# Nanobody Variants Against an RNA Polymerase Sigma Factor from Caldisericota

Target, RNA polymerase sigma factor (possibly one domain of it): MSIDLKEIIKRFKNGDDAAFEELYKGTVRYIYSIVYAYLLSKEDAEDVVQNTYLKIYALRKRIDDEKSLIAYMKRIAINYAFKMMRKRQTLKIAEPVSNDPEVKETAEEVLKNLEPQERLIMTLFYMDNASIKEICLLTGEKEGTIKSKLSRARDKLREVIANERV

Starting nanobody, numbered sequentially along the chain: DVQLQASGGGSVQAGGSLRLSCVASQNISTFPQLGWYRQVPGSQRERVALIFLSVIEYAGSVEGRFTISRDNAKNSIYLQMNNLKPEDSAVYYCRASFVNSYWGQGTQVTVSS

Modelled complex:
């Protein structure tokens, strides 16, 4: 799918609500995929996505180009997702556990074997094609830590996939 | 809702090659899991090749002969099948999975001795 983000940004800054809807429709699945891989909760991911687009609308006059818009969207979404995760951890909400060896053939059950930060970093690197430097900026972690988490997460995934539950 | 369209099947003699294609109606970069599966009538569907984020895995029976790949710009997943054997005859299904699992309609591969 192709979006002329340059034209959308121009109309969007001038208060064109149709341009905002075009932006949403053209980008929401992308933003949702990153957030969902991190949170693994449909409800929480939907909340983060909603807040992200509300914030982008509020900041519309400060967005100057396509690259800056995509970067803003990612940063805002990830920051909201971090806030959501911190709230979850403060309340010590446990994730469900299944004892049925035939439970899932879905990507969610495989991703549950990774820590949330590992899921985010893997998703940014392999699905979003983000550079290590960009991932450092988005997560606040050092380059060595990002590389170490990528390596460890890859090993975890290989082991899980070898068990043929995917 | 995502639709996957599989193609590229056909009949070949043993030792031949085929390239399967699967075109998605949505951006495949949003799926951490992409794969090819096959099924012979009367048997369970089996995984042939998988891409999960960075990890690529093959069934032991096809390793070294089959190659899975993706082209995000074309929303496509491929399976290059070389040195085909009669036991590779099956209906091949592509898959893209994240929140939900989506399957192609299948494409028949028939390998004669």

All structures and binding effects described here are computed, not measured, and experiments could show something different.

## 1. S54D with F98H

This mutant carries two swaps, S54D in CDR2 and F98H in CDR3. Computed binding goes up, and both swaps enter the working design. S54 lies against the target's Y126 and R154; D54 stays there and adds a hydrogen bond to Y126. F98 rests on the target's S33, Y36 and A37. H98 keeps all three and adds a side-chain hydrogen bond to the backbone of S33, plus a backbone-to-backbone one with A107. A likely reason is that both new side chains add polar bonds without giving up contact, but the swaps came together, so neither can be credited alone.

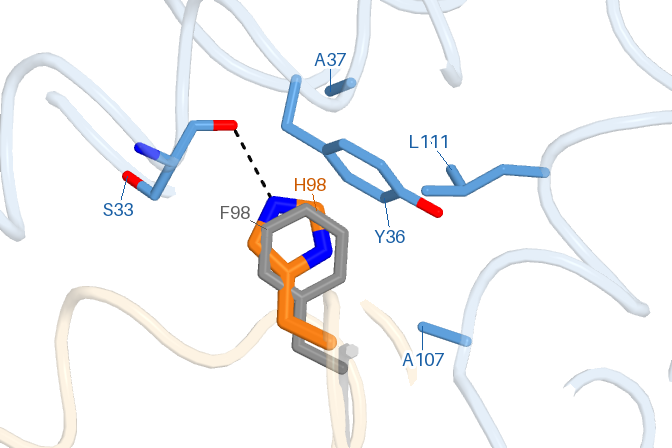
Close-up of F98H near target residues S33, Y36, A37, A107 and L111, with the old side chain gray, the new one orange and the target's residues blue. Each close-up shows one of several predicted models, with close polar atoms joined by dashes; a bond that most other predictions lack is treated as absent in the text.

## 2. S97D

The next mutant makes a single CDR3 swap, S97D. Predicted affinity is higher, and D97 joins the working design. The residue's own contacts hardly change: serine and aspartate both touch the target's T106 and hydrogen-bond to the backbone of A107. The differences lie elsewhere. The binder's Q33 gains a hydrogen bond to the backbone of E105, E57 forms a salt bridge with R165, and the backbone of Y58 bonds to R165. L53 and V55 lose L157, and H98 loses its backbone bond with A107. The benefit may come from these indirect gains; the local contacts don't explain it.

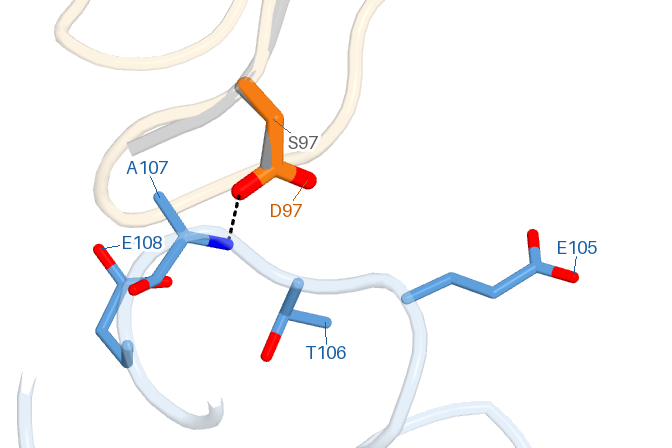
Close-up of S97D near target residues E105, T106, A107 and E108.

## 3. Q33R

Here the swap is Q33R, in CDR1. It is predicted to be very harmful, so the working design keeps Q33. Glutamine's side chain bonds to the backbones of the target's E105 and A107. Arginine keeps only the E105 bond, still touches A107, and gains a salt bridge with E164. The whole binder shifts, however: Q26 and T30 leave the target's R29, and E57 loses its salt bridge with R165. Arginine is probably too bulky for this spot, and one new charge pair doesn't appear to repay the disruption.

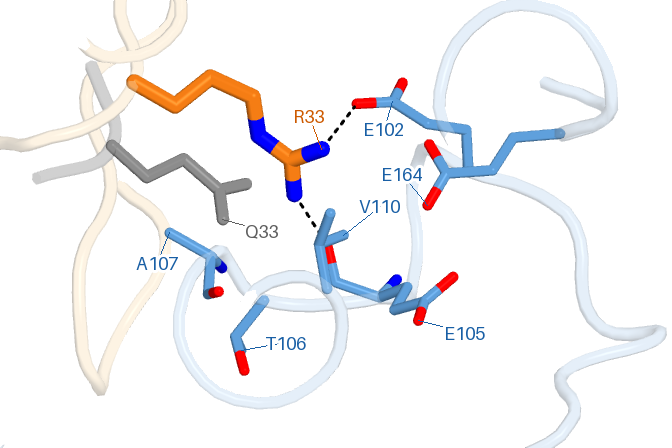
Close-up of Q33R near target residues E102, E105, T106, A107, V110 and E164.

## 4. S29R

This mutant has one CDR1 swap, S29R. Computed binding is essentially unchanged, and the working design keeps S29. The serine makes only slight contact with the target's M127, while the arginine reaches N129. Farther away, E57 and the backbone of Y58 both lose their bonds to R165. Those losses might have been expected to hurt, and the contacts don't explain why the prediction stays level.

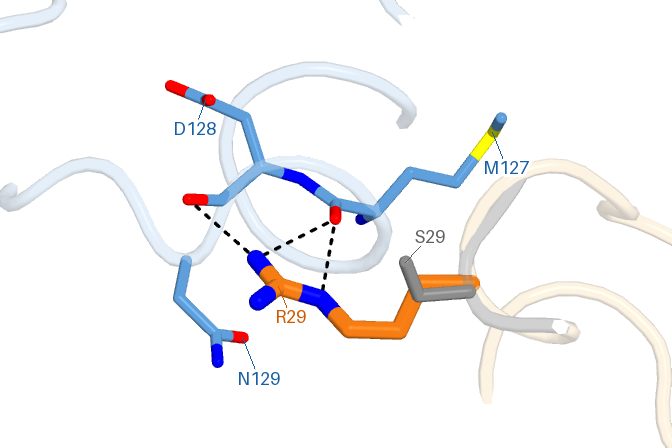
Close-up of S29R near target residues M127, D128 and N129.

## 5. S29L with V99L

Two swaps are made together, S29L in CDR1 and V99L in CDR3. Predicted affinity is lower, and neither is kept. L29 makes only faint contact with the target's Y126, M127 and N129. V99 touches Y32, Y36 and K42, whereas L99 loses K42. The backbone of Y58 also loses its bond to R165, although V55 gains L157. The lost contacts may contribute, but the pair can't be separated.

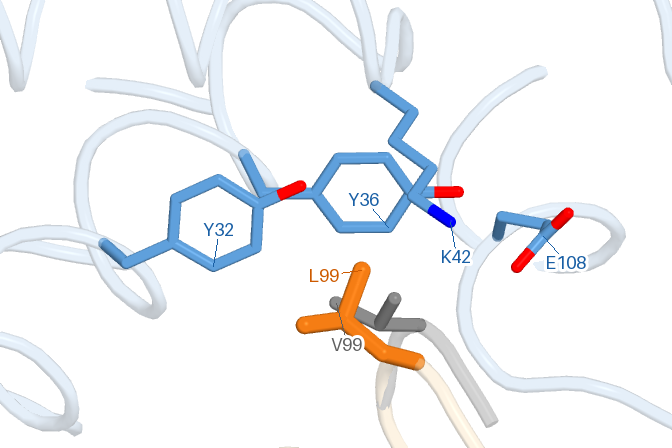
Close-up of V99L near target residues Y32, Y36, K42 and E108.

## 6. E57D

The swap is E57D, in CDR2. Computed binding goes up, and D57 enters the working design. Glutamate lies against the target's I161 and forms a salt bridge with R165. Aspartate does both and also sits close against R165. The shorter acid probably suits the space beside this arginine better, while keeping the favorable pairing of opposite charges.

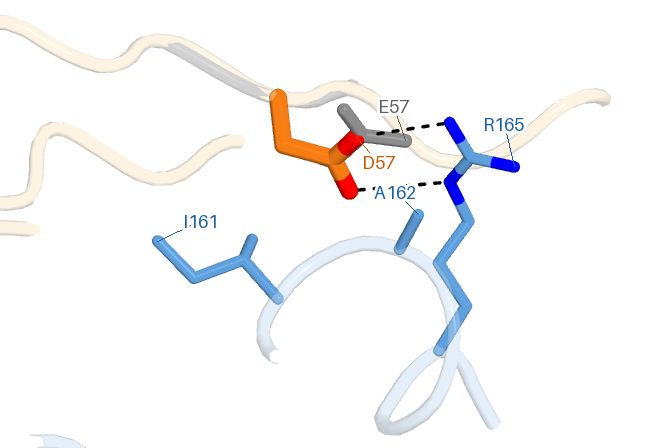
Close-up of E57D near target residues I161, A162 and R165.

## 7. S29R, on the updated design

S29R is tried again in CDR1, now alongside D57. The swap is predicted to be harmless, with no real gain, and S29 stays. Arginine makes light contact with the target's M127, D128 and N129, where serine grazes only M127. No salt bridge forms with D128, which may be why the added charge brings so little.

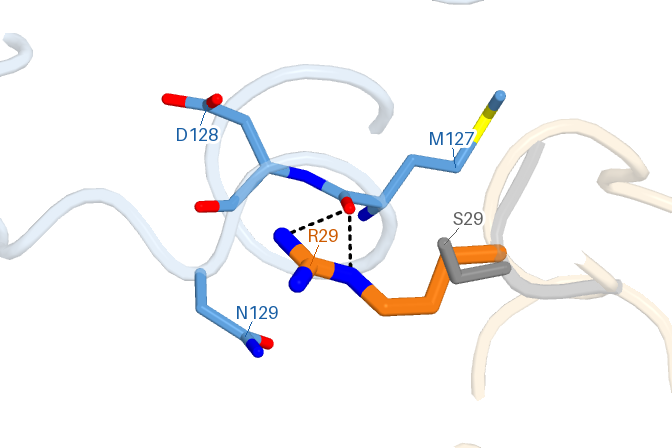
Close-up of S29R near target residues M127, D128 and N129 in the updated design.

## 8. Q33R, on the updated design

Q33R also returns in CDR1. Computed binding goes down sharply, and the working design keeps Q33. Again arginine pairs with the target's E164 and holds the E105 backbone, but gives up the bond to the A107 backbone. Other positions suffer too: D57 loses its salt bridge with R165, D97 leaves T106, and H98 loses its bond to the S33 backbone. As before, the larger side chain seems to cost more in its surroundings than its charge returns.

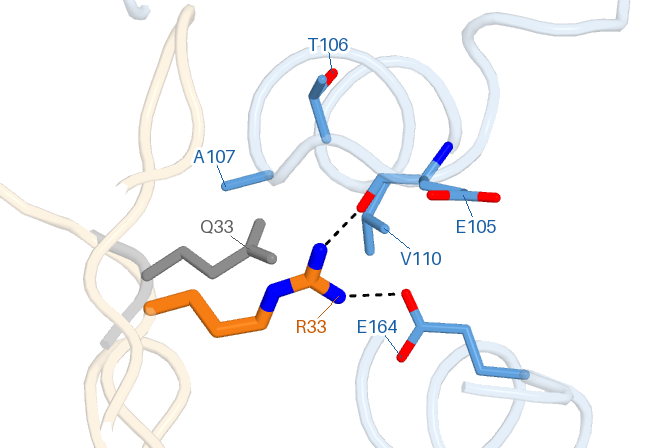
Close-up of Q33R near target residues E105, T106, A107, V110 and E164 in the updated design.

## 9. D97E

This mutant lengthens the CDR3 acid with D97E. Predicted affinity is lower, and D97 stays. Glutamate still touches the target's T106 and bonds to the A107 backbone. Its neighbors change, though: Q33 loses its contact and its bond with A107, and R47 loses its bond to the backbone of I161. The extra length may push these residues out of place, since the charge is unchanged.

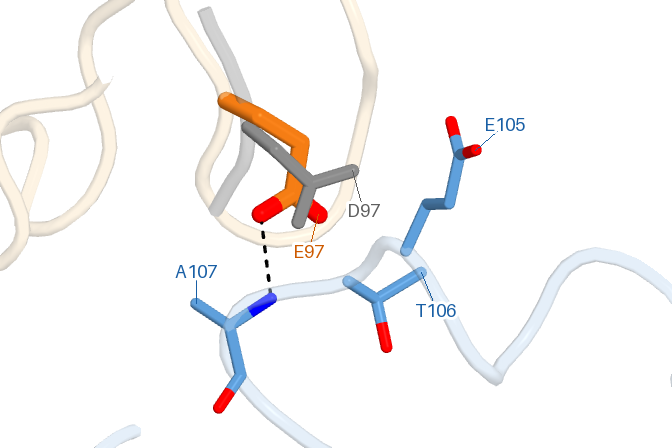
Close-up of D97E near target residues E105, T106 and A107.

## 10. F31Y with D57R

Two swaps are combined, F31Y in CDR1 and D57R in CDR2. Together they are predicted to be very harmful, and both are dropped. F31 rests on the target's R29, while Y31 only grazes M127. At 57, the salt bridge with R165 disappears. R57 bonds to the backbone of R158 and touches I161, but its positive charge lies close to that of R158. Repulsion between like charges is a plausible cause, though this mutant doesn't separate the two swaps.

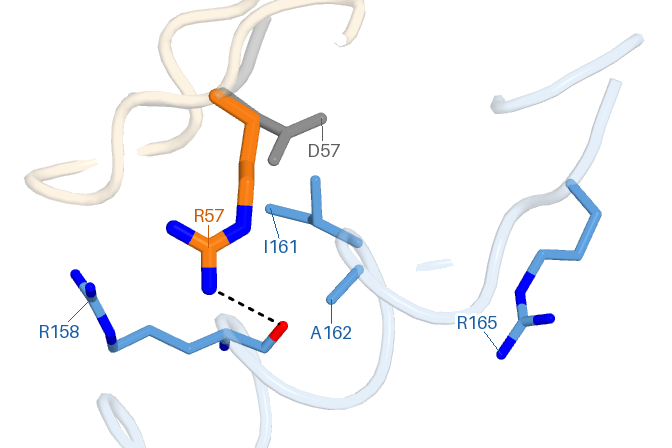
Close-up of D57R near target residues R158, I161, A162 and R165.

## 11. F31L with D57A

This mutant pairs F31L in CDR1 with D57A in CDR2. Computed binding falls a long way, and the working design is unchanged. L31 loses the target's R29 and only brushes M127. A57 still touches I161 but has no charge to pair with R165. New bonds from Q26 to R29 and from the backbone of T30 to S33 don't make up the difference. Losing the acid probably matters, but the shares of the two swaps remain unknown.

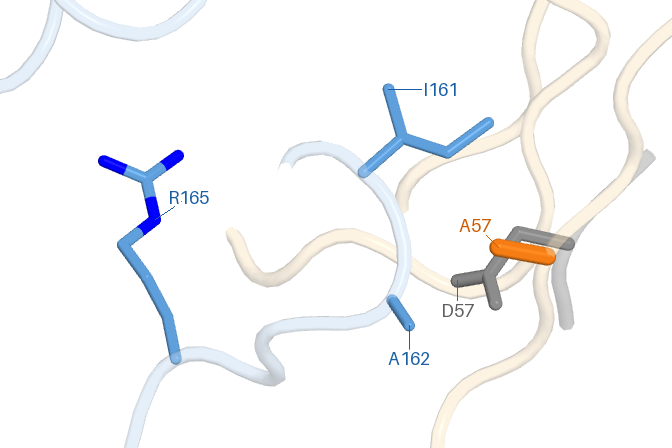
Close-up of D57A near target residues I161, A162 and R165.

## 12. H98I

The swap is H98I, in CDR3. It is predicted to be very harmful, so H98 stays. Histidine bonds to the backbone of the target's S33 and touches S33, Y36 and A37. Isoleucine still reaches S33 and Y36 but loses A37 and the hydrogen bond, which its purely hydrocarbon side chain can't make. That lost polarity is the likeliest reason, even though Q26 and T30 gain contacts nearby.

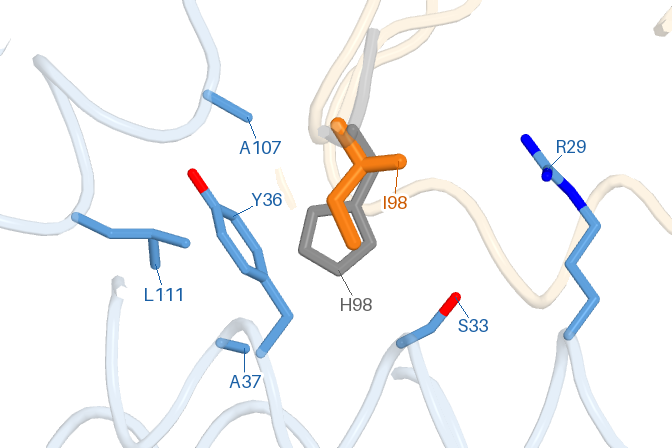
Close-up of H98I near target residues R29, S33, Y36, A37, A107 and L111.

## 13. D97S

D97S puts serine back in CDR3. Predicted affinity is lower, and D97 is retained. Serine keeps the bond to the backbone of the target's A107 but loses contact with T106. Q26, L53 and V55 each pick up a contact, without compensating. The smaller side chain may simply fill this spot less well.

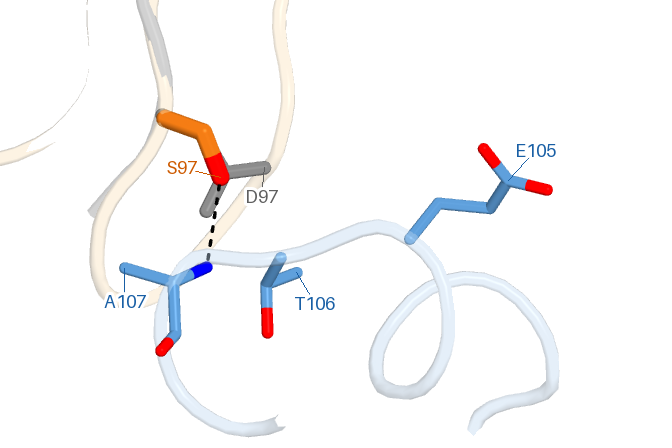
Close-up of D97S near target residues E105, T106 and A107.

## 14. V55Y with H98D

One swap falls in CDR2, V55Y, and the other in CDR3, H98D. Computed binding drops severely, and neither is adopted. Y55 touches the same target residues as V55, R158 and I161. D98 gains a salt bridge with R29 but gives up S33, Y36 and A37. Q33 also loses A107, and L53 loses Y126. The charge pair may be a poor trade for the contacts lost at 98, though the swaps weren't tested apart.

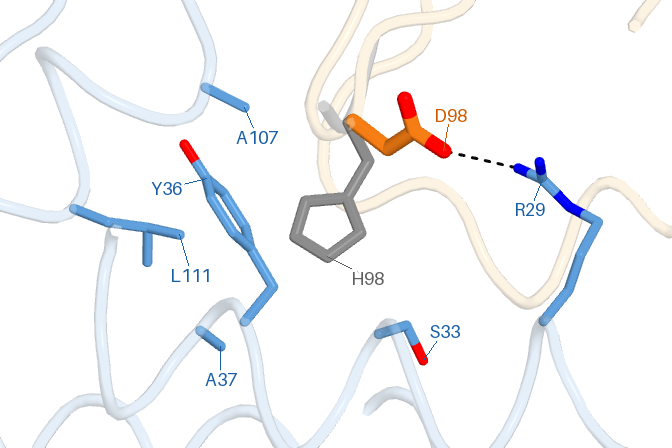
Close-up of H98D near target residues R29, S33, Y36, A37, A107 and L111.

## 15. F31Y

F31Y is now tested alone in CDR1. Predicted affinity barely moves, and F31 stays. Tyrosine makes only light contact with the target's R29 and M127, whereas phenylalanine rests more firmly on R29. Both are aromatic and similar in size, which may explain the tolerance. The result also suggests that D57R accounts for most of the harm when the two were combined.

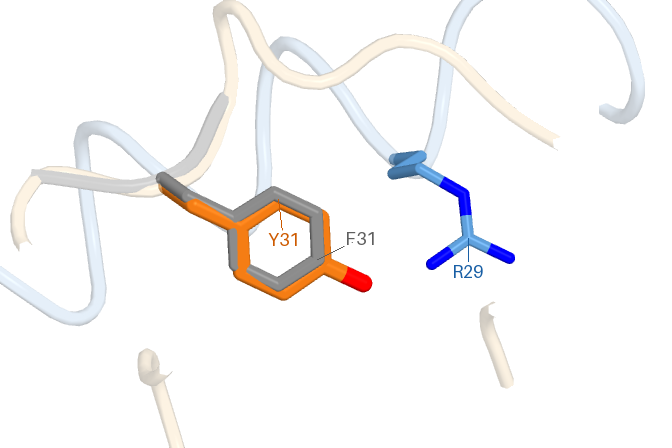
Close-up of F31Y near target residue R29.

## 16. L50R

This mutant carries L50R, in CDR2. The swap is predicted to be harmless, and L50 remains. Arginine keeps leucine's contact with the target's I161 and adds a salt bridge with E164. L53 and V55 gain L157, but Q33 loses its bond to the A107 backbone and R47 its bond to the I161 backbone. These gains and losses may roughly cancel.

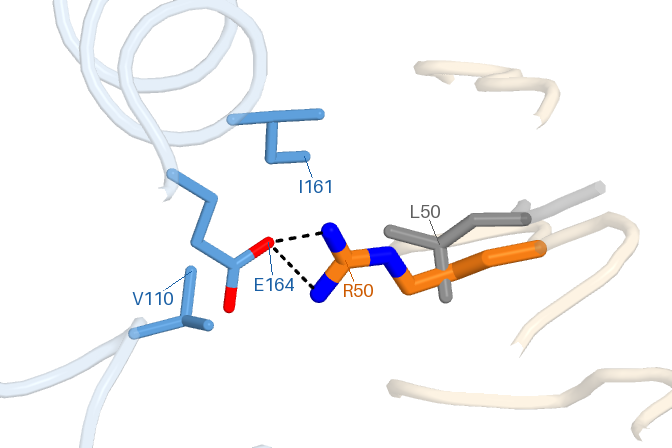
Close-up of L50R near target residues V110, I161 and E164.

## Final design

The best design overall carries S54D, E57D, S97D and F98H, and its computed binding is far higher than that of the starting nanobody. In its modelled complex, D54 also forms a salt bridge with the target's R154.

Final nanobody: DVQLQASGGGSVQAGGSLRLSCVASQNISTFPQLGWYRQVPGSQRERVALIFLDVIDYAGSVEGRFTISRDNAKNSIYLQMNNLKPEDSAVYYCRADHVNSYWGQGTQVTVSS

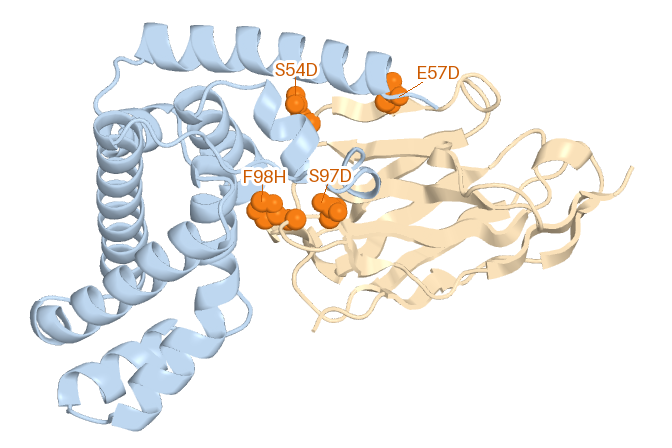
The whole final complex, with the target pale blue, the binder pale orange and the side chains that differ from the start shown as orange spheres.

## What this target wants from a binder

The predictions favor a short acid at 57, facing the target's R165: aspartate does better than glutamate, and the mutants carrying alanine or arginine there fall far behind, though each also changed F31. Position 97 likewise favors aspartate over both serine and glutamate, so neither small size nor negative charge is enough by itself.

At 98, histidine is favored for combining contact with a hydrogen bond to the S33 backbone. Isoleucine is strongly disfavored, and aspartate looks poor, though it was tested only with V55Y. Position 33 favors glutamine, which bonds to the backbones of E105 and A107; arginine is best avoided there despite its salt bridge with E164. Aspartate at 54 suits nearby Y126 and R154, but its benefit was never separated from that of F98H.

F52 and L53 supply much of the greasy contact, with F52 covering A107, V110, L111, L157 and I161. Neither was varied, so keeping them is the cautious choice. Positions 29, 31 and 50 look more forgiving: S29R, F31Y and L50R change little. The broader lesson is that a new salt bridge isn't enough if it disturbs contacts already in place.